Target: aspartyl-tRNA amidotransferase.

Target sequence: MSLRKQIMDDLKAAMKAGQSDKVSQIRGITAKIKDLDVAARASGAEVADPDIISALRSMIKSRTESAKMYRDGGRPELAENEEGEIATIQSYLPPELSEGTLKAAIEEAVKATGAASMKDMGKVMGVLKERFGADLDPAKASGLVKARLSA

Starting minibinder sequence: GMEGLSPEIRRIIERARRRVARRAREYRERARRGGRAVLTRAERRDFDEAMDALMEILEESPDLSARQERFIYRLAMRIMREMREMLRRQ

In silico complex, binder last:
């Protein structure tokens, strides 16, 4: 079952259950998917599950930054709204790779590529992307690879 | 509103609205007569099917404007709210 179908089914279920917060959160996701569809139509491309996953990760990053700003500004109720949206978006992502799993994989990729410096970043990231596919959050992985190559 | 929607989409919406309106009237008449009415399985199915038809329009019609999408979402939300109100009275 495609991620698009799963998201729509969940929206229907939330509407039937009267879960208005969940409905609002999922509608934000469907609005983003429509934006992707509109952009892809201009180039004749089709939006696939990996494209949706990438957009969802970007949405989480943005909302995490907003939640921090709200808490720092003394508006915890607004931060909680952002955090609720994050939780809903996360439910559509593959389970996060543990930091231990990711660090071990980075060591293996560094050894396999002979990586020694930031110039080798692309090689290391390529190995990780091939190994984990959509389960890899590129932003999180790149941060850990950077830390490893800069140590 | 219905302005600018294709004839096929308009027919789907009108069919869903008529079905829901009929079932809501039938329920309210039973409640009026007996004091405590139960939403039948057939009535619940008709509400669910009406909502599902509206959601299918949203899924299968990427060319809808934002205004048209909001209109269809609001209809679907209204249908489900009405059903939940009936269920709460049971």

The structures and binding effects described here, however plausible, are computed predictions and not measurements.

The first step is M55V, in helix 2 of the binder, where Met55 rests against the target's Leu11, Lys12 and Met15. The predicted verdict is detrimental. The variant has no reliable placement on the target. With the neighboring residues unchanged, the shorter valine may leave this patch underfilled. The starting sequence remains the working design.

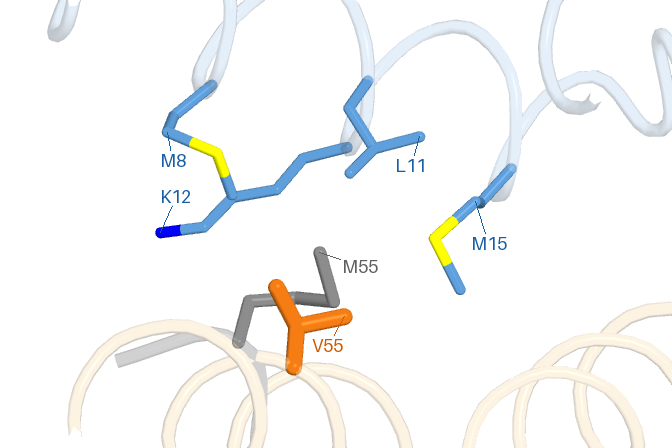
M55V beside target Met8, Leu11, Lys12 and Met15, with the old side chain gray, the new one orange and target residues blue. Dashes in these pictures mark polar contacts in a single prediction; the text follows the consensus of the predictions, so the two can differ.

Next come D63E and E69M. The binder's loop residue Asp63 forms a salt bridge with target Arg41, while Glu69, in helix 3, lies against target Lys34 and pairs with its charge. Set against the working design, the variant is predicted to be a far weaker binder. Its position is unresolved. Methionine cannot keep the bridge to Lys34, a plausible cost, though the two swaps are not separated.

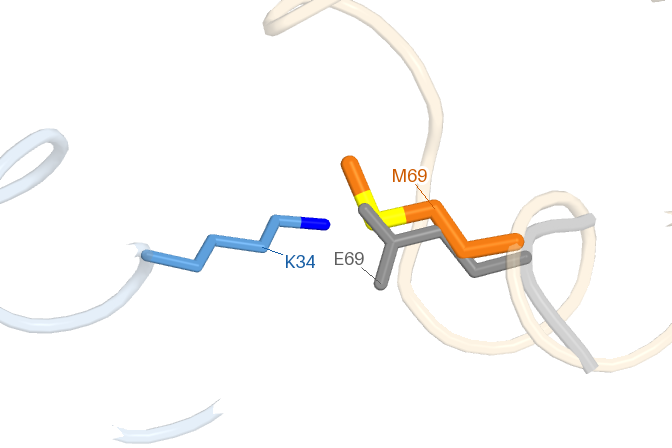
E69M near target Lys34, overlaid on the working design's pose.

M51I changes a helix 2 methionine that touches target Lys12 and Lys16. The swap leads to a large loss of predicted affinity. No dependable complex emerges. Isoleucine branches close to the backbone and may fit poorly among the side chains that currently surround it.

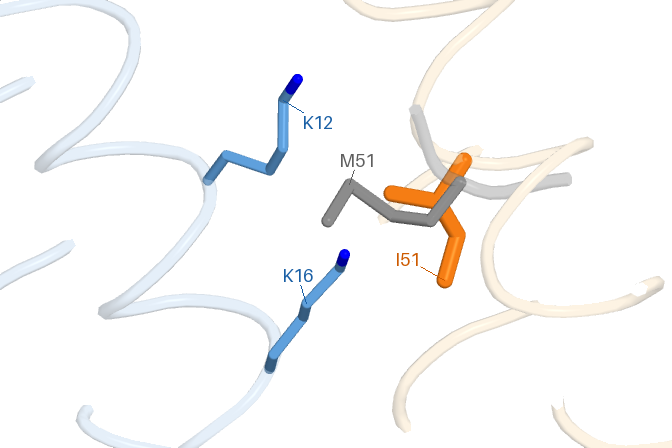
M51I with target Lys12 and Lys16.

M55L and M77V alter binder Met55, which contacts target Leu11, Lys12 and Met15, and binder Met77, which reaches target Met15 and Val23 from helix 3. Were the binder to take on both, the expected result would be a loss of binding. The new contacts are uncertain. Both side chains stay hydrophobic but shorten, perhaps loosening the fit around Met15.

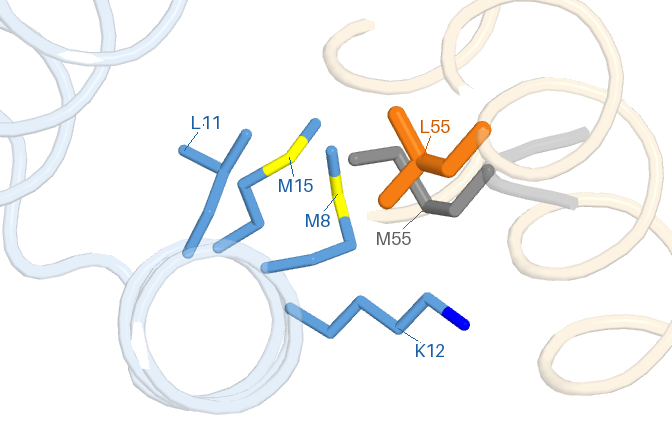
M55L with target Met8, Leu11, Lys12 and Met15.

Consider D48N with E69W, where binder Asp48 leans on target Lys16 and binder Glu69 bridges to target Lys34. The pair is predicted to worsen binding greatly, and no clear binding mode remains. Each swap removes a negative charge beside a lysine, which probably suits this basic surface poorly. Tryptophan's bulk may add to the cost.

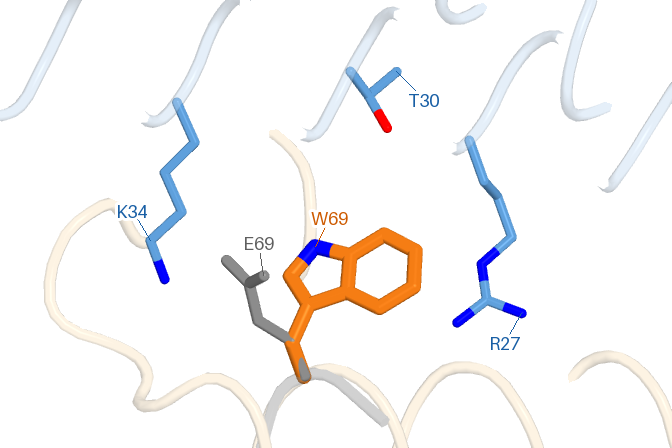
E69W overlaid on the working design's pose, with target Arg27, Thr30 and Lys34.

M55Y puts an aromatic ring where binder Met55 meets target Leu11, Lys12 and Met15. The computed verdict is strongly detrimental. The variant cannot be placed with confidence, but a rigid, bulky tyrosine plausibly crowds a space that flexible methionine can fit.

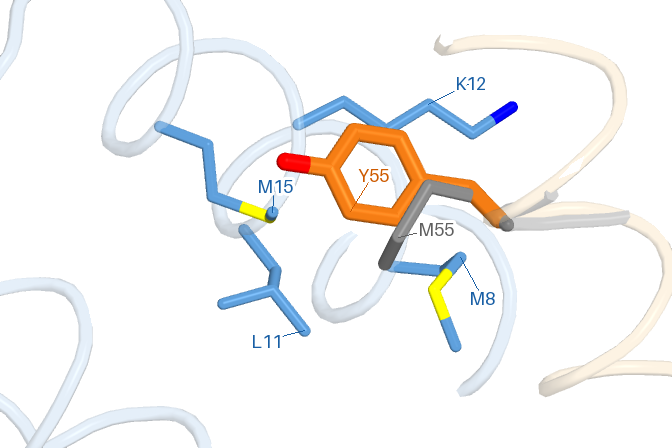
M55Y overlaid on the working design's pose, with target Met8, Leu11, Lys12 and Met15.

E59D shortens the helix 2 glutamate that lies against target Met8. Compared with the working design, this variant is a weaker binder in the prediction. Its contacts are undetermined. Since the charge is unchanged, the likely issue is reach, as aspartate offers less carbon surface to Met8.

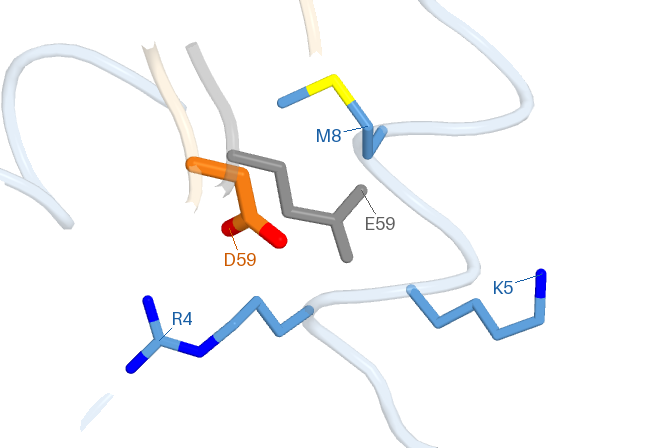
E59D with target Arg4, Lys5 and Met8.

E69R replaces the binder's salt-bridge partner for target Lys34. Predicted affinity falls steeply. No trustworthy arrangement appears, and arginine would presumably repel the lysine. Every variant so far that lacks Glu69 fares much worse, which suggests that its negative charge matters.

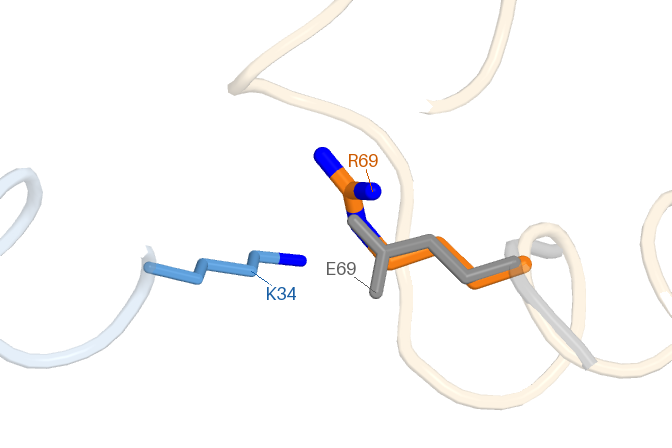
E69R near target Lys34, overlaid on the working design's pose.

M51V returns to the binder methionine beside target Lys12 and Lys16. Were the binder to adopt it, the modelled result would be a loss of binding. The bound geometry is uncertain. Valine may share isoleucine's difficulty as a branched residue in these surroundings, though no contacts explain why its penalty is milder.

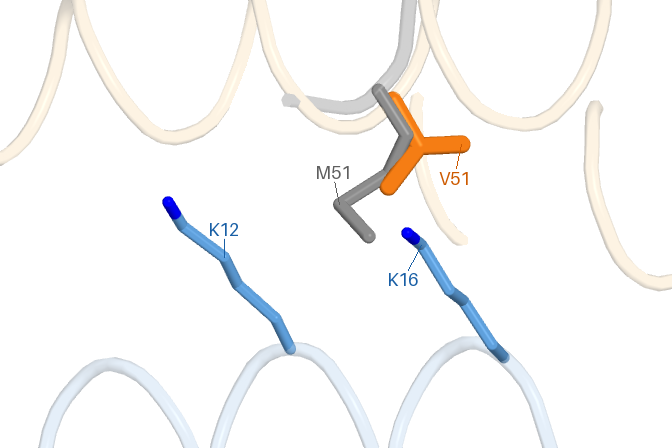
M51V with target Lys12 and Lys16.

Consider M80A, which trims a helix 3 methionine lying against target Met15 and Lys16. It is predicted to improve binding. Ala80 still touches Met15, binder Asp48 and Asp52 gain salt bridges to target Lys12, and binder Arg84 reaches Lys16. Asp48 gives up its packing against Lys16, as does binder Met55 against Lys12. Removing bulk may let the helices settle into better charge pairing. M80A enters the working design.

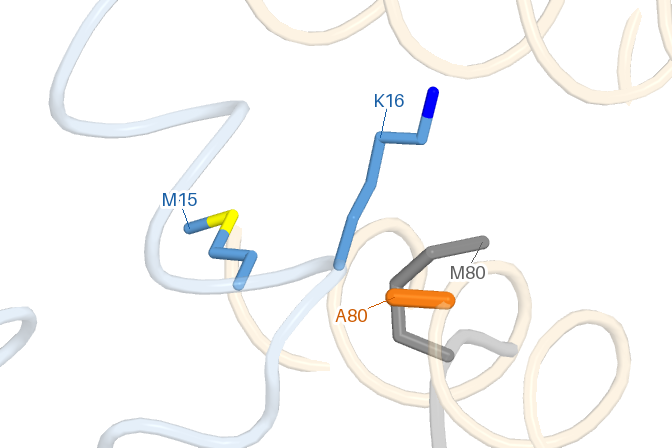
M80A with target Met15 and Lys16.

The next step combines M55V and E59F. Binder Met55 now contacts target Met8, Leu11 and Met15, and binder Glu59 contacts Met8. The predicted verdict is beneficial. Phe59 spreads across target Ile7, Met8, Leu11 and Thr30, while Val55 sits against target Lys12 and Met15. Binder Asp52 gains a bridge to target Lys16, and Asp48 loses its bridge to Lys12.

M55V alone is unfavorable in the starting design, so the ring may supply packing that valine lacks, or valine may make room for the ring. The background now also includes M80A, which leaves the credit unassigned. Both swaps are kept.

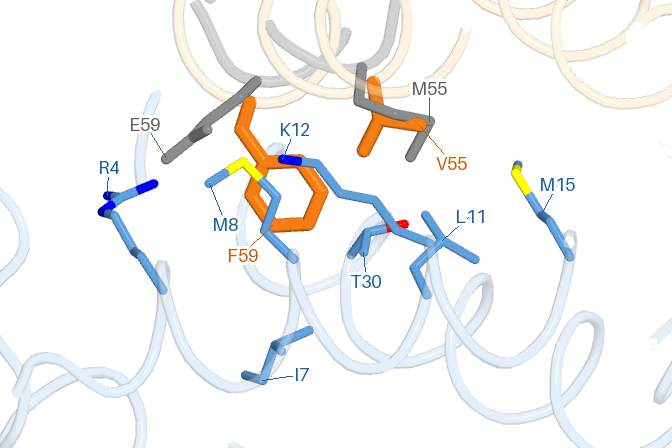
E59F and M55V with target Arg4, Ile7, Met8, Leu11, Lys12, Met15 and Thr30.

D52E lengthens a helix 2 aspartate that touches target Lys12 and bridges to target Lys16. Set against the working design, the variant is predicted to be a stronger binder. Glu52 keeps both interactions, and binder Met51 regains contact with Lys12. The extra methylene may let the charges pair with less strain, although the contacts change too little to confirm this. D52E is carried forward.

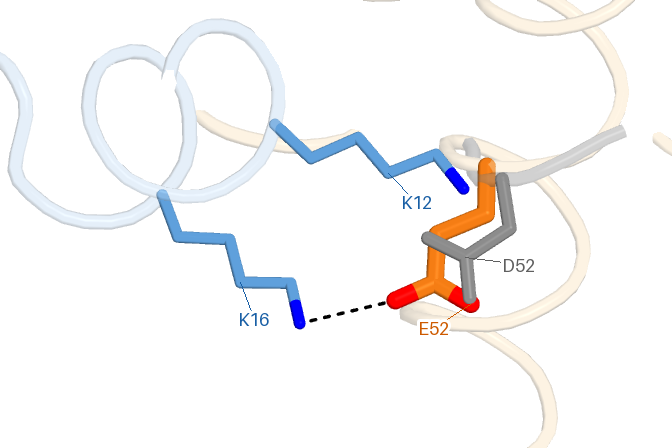
D52E with target Lys12 and Lys16.

M51I comes next with A76G. Binder Met51 lies against target Lys12, Met15 and Lys16, and Ala76, in helix 3, against Met15. The pair brings a gain in predicted affinity. Ile51 keeps Met15 and Lys16, while Gly76 only grazes Met15. Binder Glu52 adds packing against Lys16 and Met77 reaches target Ser20, though some contacts lapse, including binder Asp48's bridge to Lys16.

Given the large predicted cost of M51I in the starting design, context seems decisive. Glycine or the swaps already adopted may give the branched side chain room. Both changes join the working design.

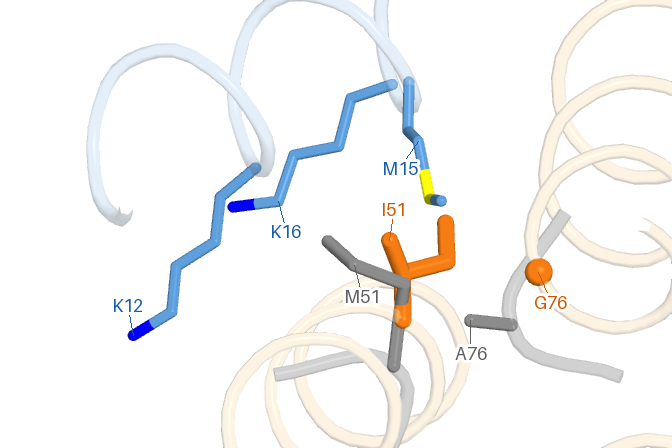
M51I and A76G with target Lys12, Met15 and Lys16.

P62Q and R84T change a binder loop proline that skims target Lys34 and Arg41, and a helix 3 arginine resting on target Ala17 and Gly18. Were the binder to take on both, predicted binding would be about the same. Gln62 hydrogen-bonds to Arg41, while Thr84 makes no lasting contact. A gain and a loss may cancel, or both positions may matter little. Neither swap is kept.

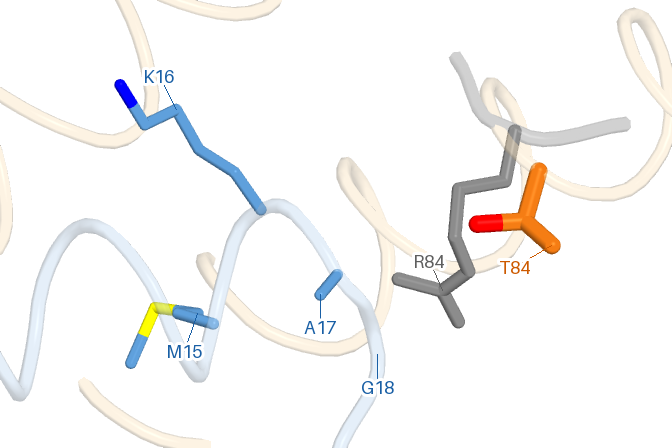
R84T with target Met15, Lys16, Ala17 and Gly18.

Consider M77Y, at the binder methionine covering target Met15, Ser20 and Val23. It is expected to worsen binding. Tyr77 touches the same residues, binder Ala80 gains contact with Met15, and binder Glu52 loses its packing against target Lys16. These small shifts do not clearly explain the result, though the rigid ring may nudge the helices out of their preferred fit.

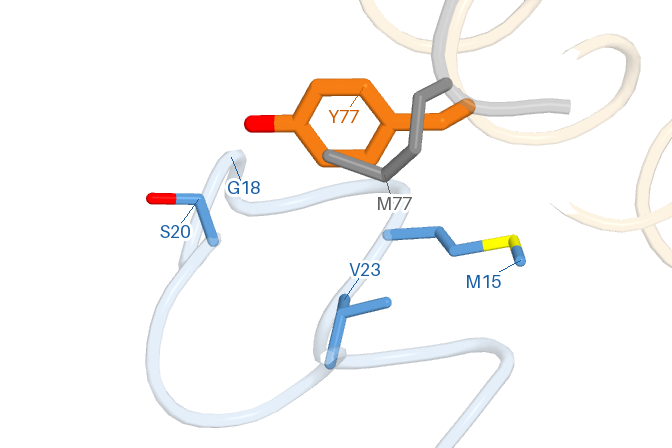
M77Y with target Met15, Gly18, Ser20 and Val23.

F59L and A80I replace binder Phe59, which covers target Ile7, Met8 and Thr30, and binder Ala80, which only brushes target Met15 and Lys16. The computed verdict is strongly detrimental. No convincing bound arrangement is found. Leucine gives up the ring's broad surface and isoleucine restores bulk where trimming is favored, so either could be responsible.

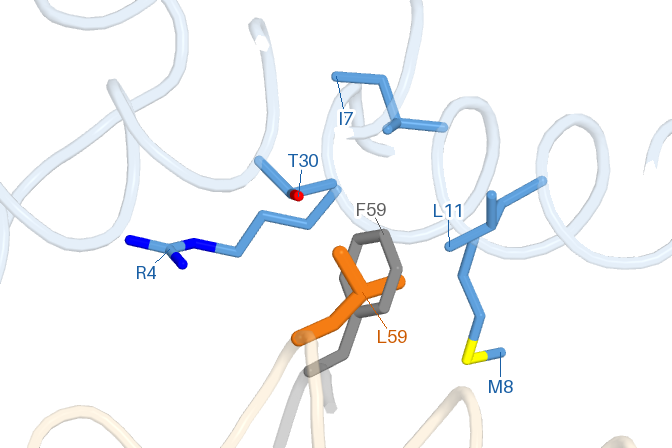
F59L with target Arg4, Ile7, Met8, Leu11 and Thr30.

F59L is now paired with Y73W. Binder Phe59 meets target Ile7, Met8 and Thr30, while Tyr73, in helix 3, lies across target Leu11, Met15, Val23 and Arg27 and hydrogen-bonds to Thr30. Against the working design, the variant is modelled as a far weaker binder.

Leu59 trades Ile7 for target Arg4, and Trp73 loses Val23 and the hydrogen bond. The salt bridges also rearrange, with binder Glu52 moving to target Lys12 and binder Asp48 taking target Lys16. A poorer fit at either aromatic position could account for the drop.

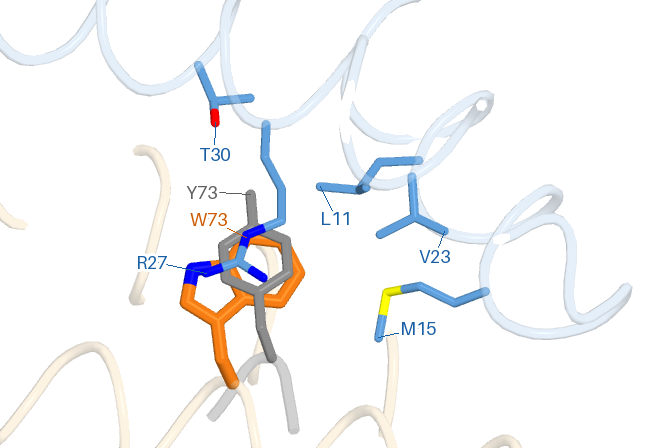
Y73W with target Leu11, Met15, Val23, Arg27 and Thr30.

Y73L changes only that binder tyrosine, with its contacts to target Leu11, Met15, Val23, Arg27 and Thr30. The swap leads to a loss of predicted affinity. Leu73 retains just Met15 and Arg27, and binder Met77 slips away from target Ser20. Like tryptophan, leucine probably cannot match tyrosine's combination of ring shape and a hydroxyl placed for Thr30.

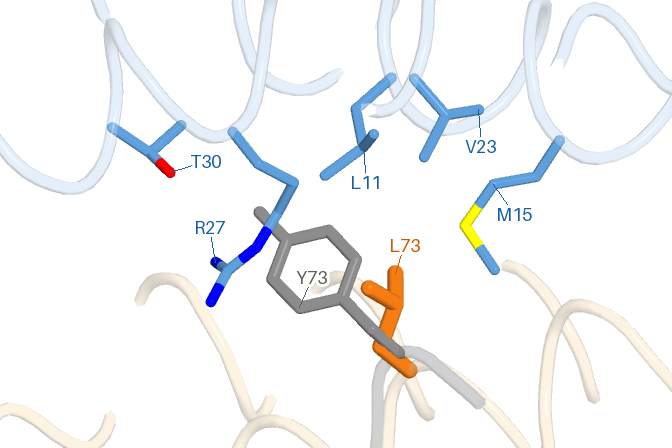
Y73L with target Leu11, Met15, Val23, Arg27 and Thr30.

The best design of the series carries M51I, D52E, M55V, E59F, A76G and M80A. It has a confidently modelled interface and is predicted to bind far better than the starting design.

Final sequence: GMEGLSPEIRRIIERARRRVARRAREYRERARRGGRAVLTRAERRDFDEAIEALVEILFESPDLSARQERFIYRLGMRIAREMREMLRRQ

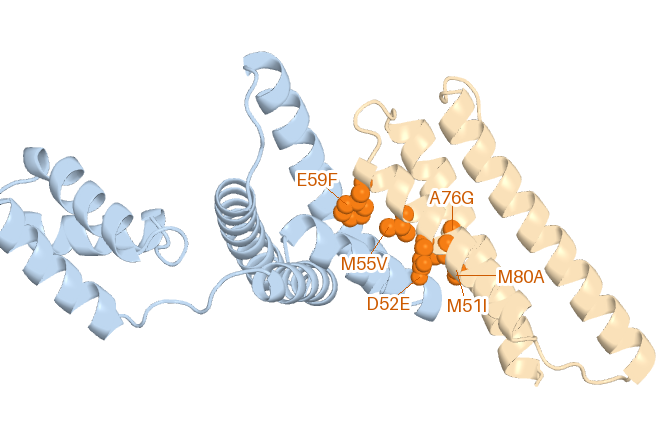
The whole final complex, with the target pale blue, the binder pale orange and side chains that differ from the start as orange spheres.

The predictions favor a binder that covers the target's hydrophobic strip of Ile7, Met8, Leu11, Met15 and Val23 with closely fitted side chains. On the binder, Phe59 supplies a broad ring, Tyr73 a ring and a hydrogen bond, and Met77 a flexible nonpolar chain. Position 80 does best small. Compact Ile51 and Val55, along with Gly76, are favored in combination, although the first two are each unfavorable alone in the starting design.

Around this core, the predictions favor acidic binder residues facing the target's lysines: Glu52 for Lys16, Glu56 for Lys12 and Glu69 for Lys34, which also hydrogen-bonds to the backbone of binder Leu64. They argue against removing or reversing the charge at position 69, placing tyrosine at 55 or 77, using a shorter side chain at 59, restoring bulk at 80, or replacing Tyr73.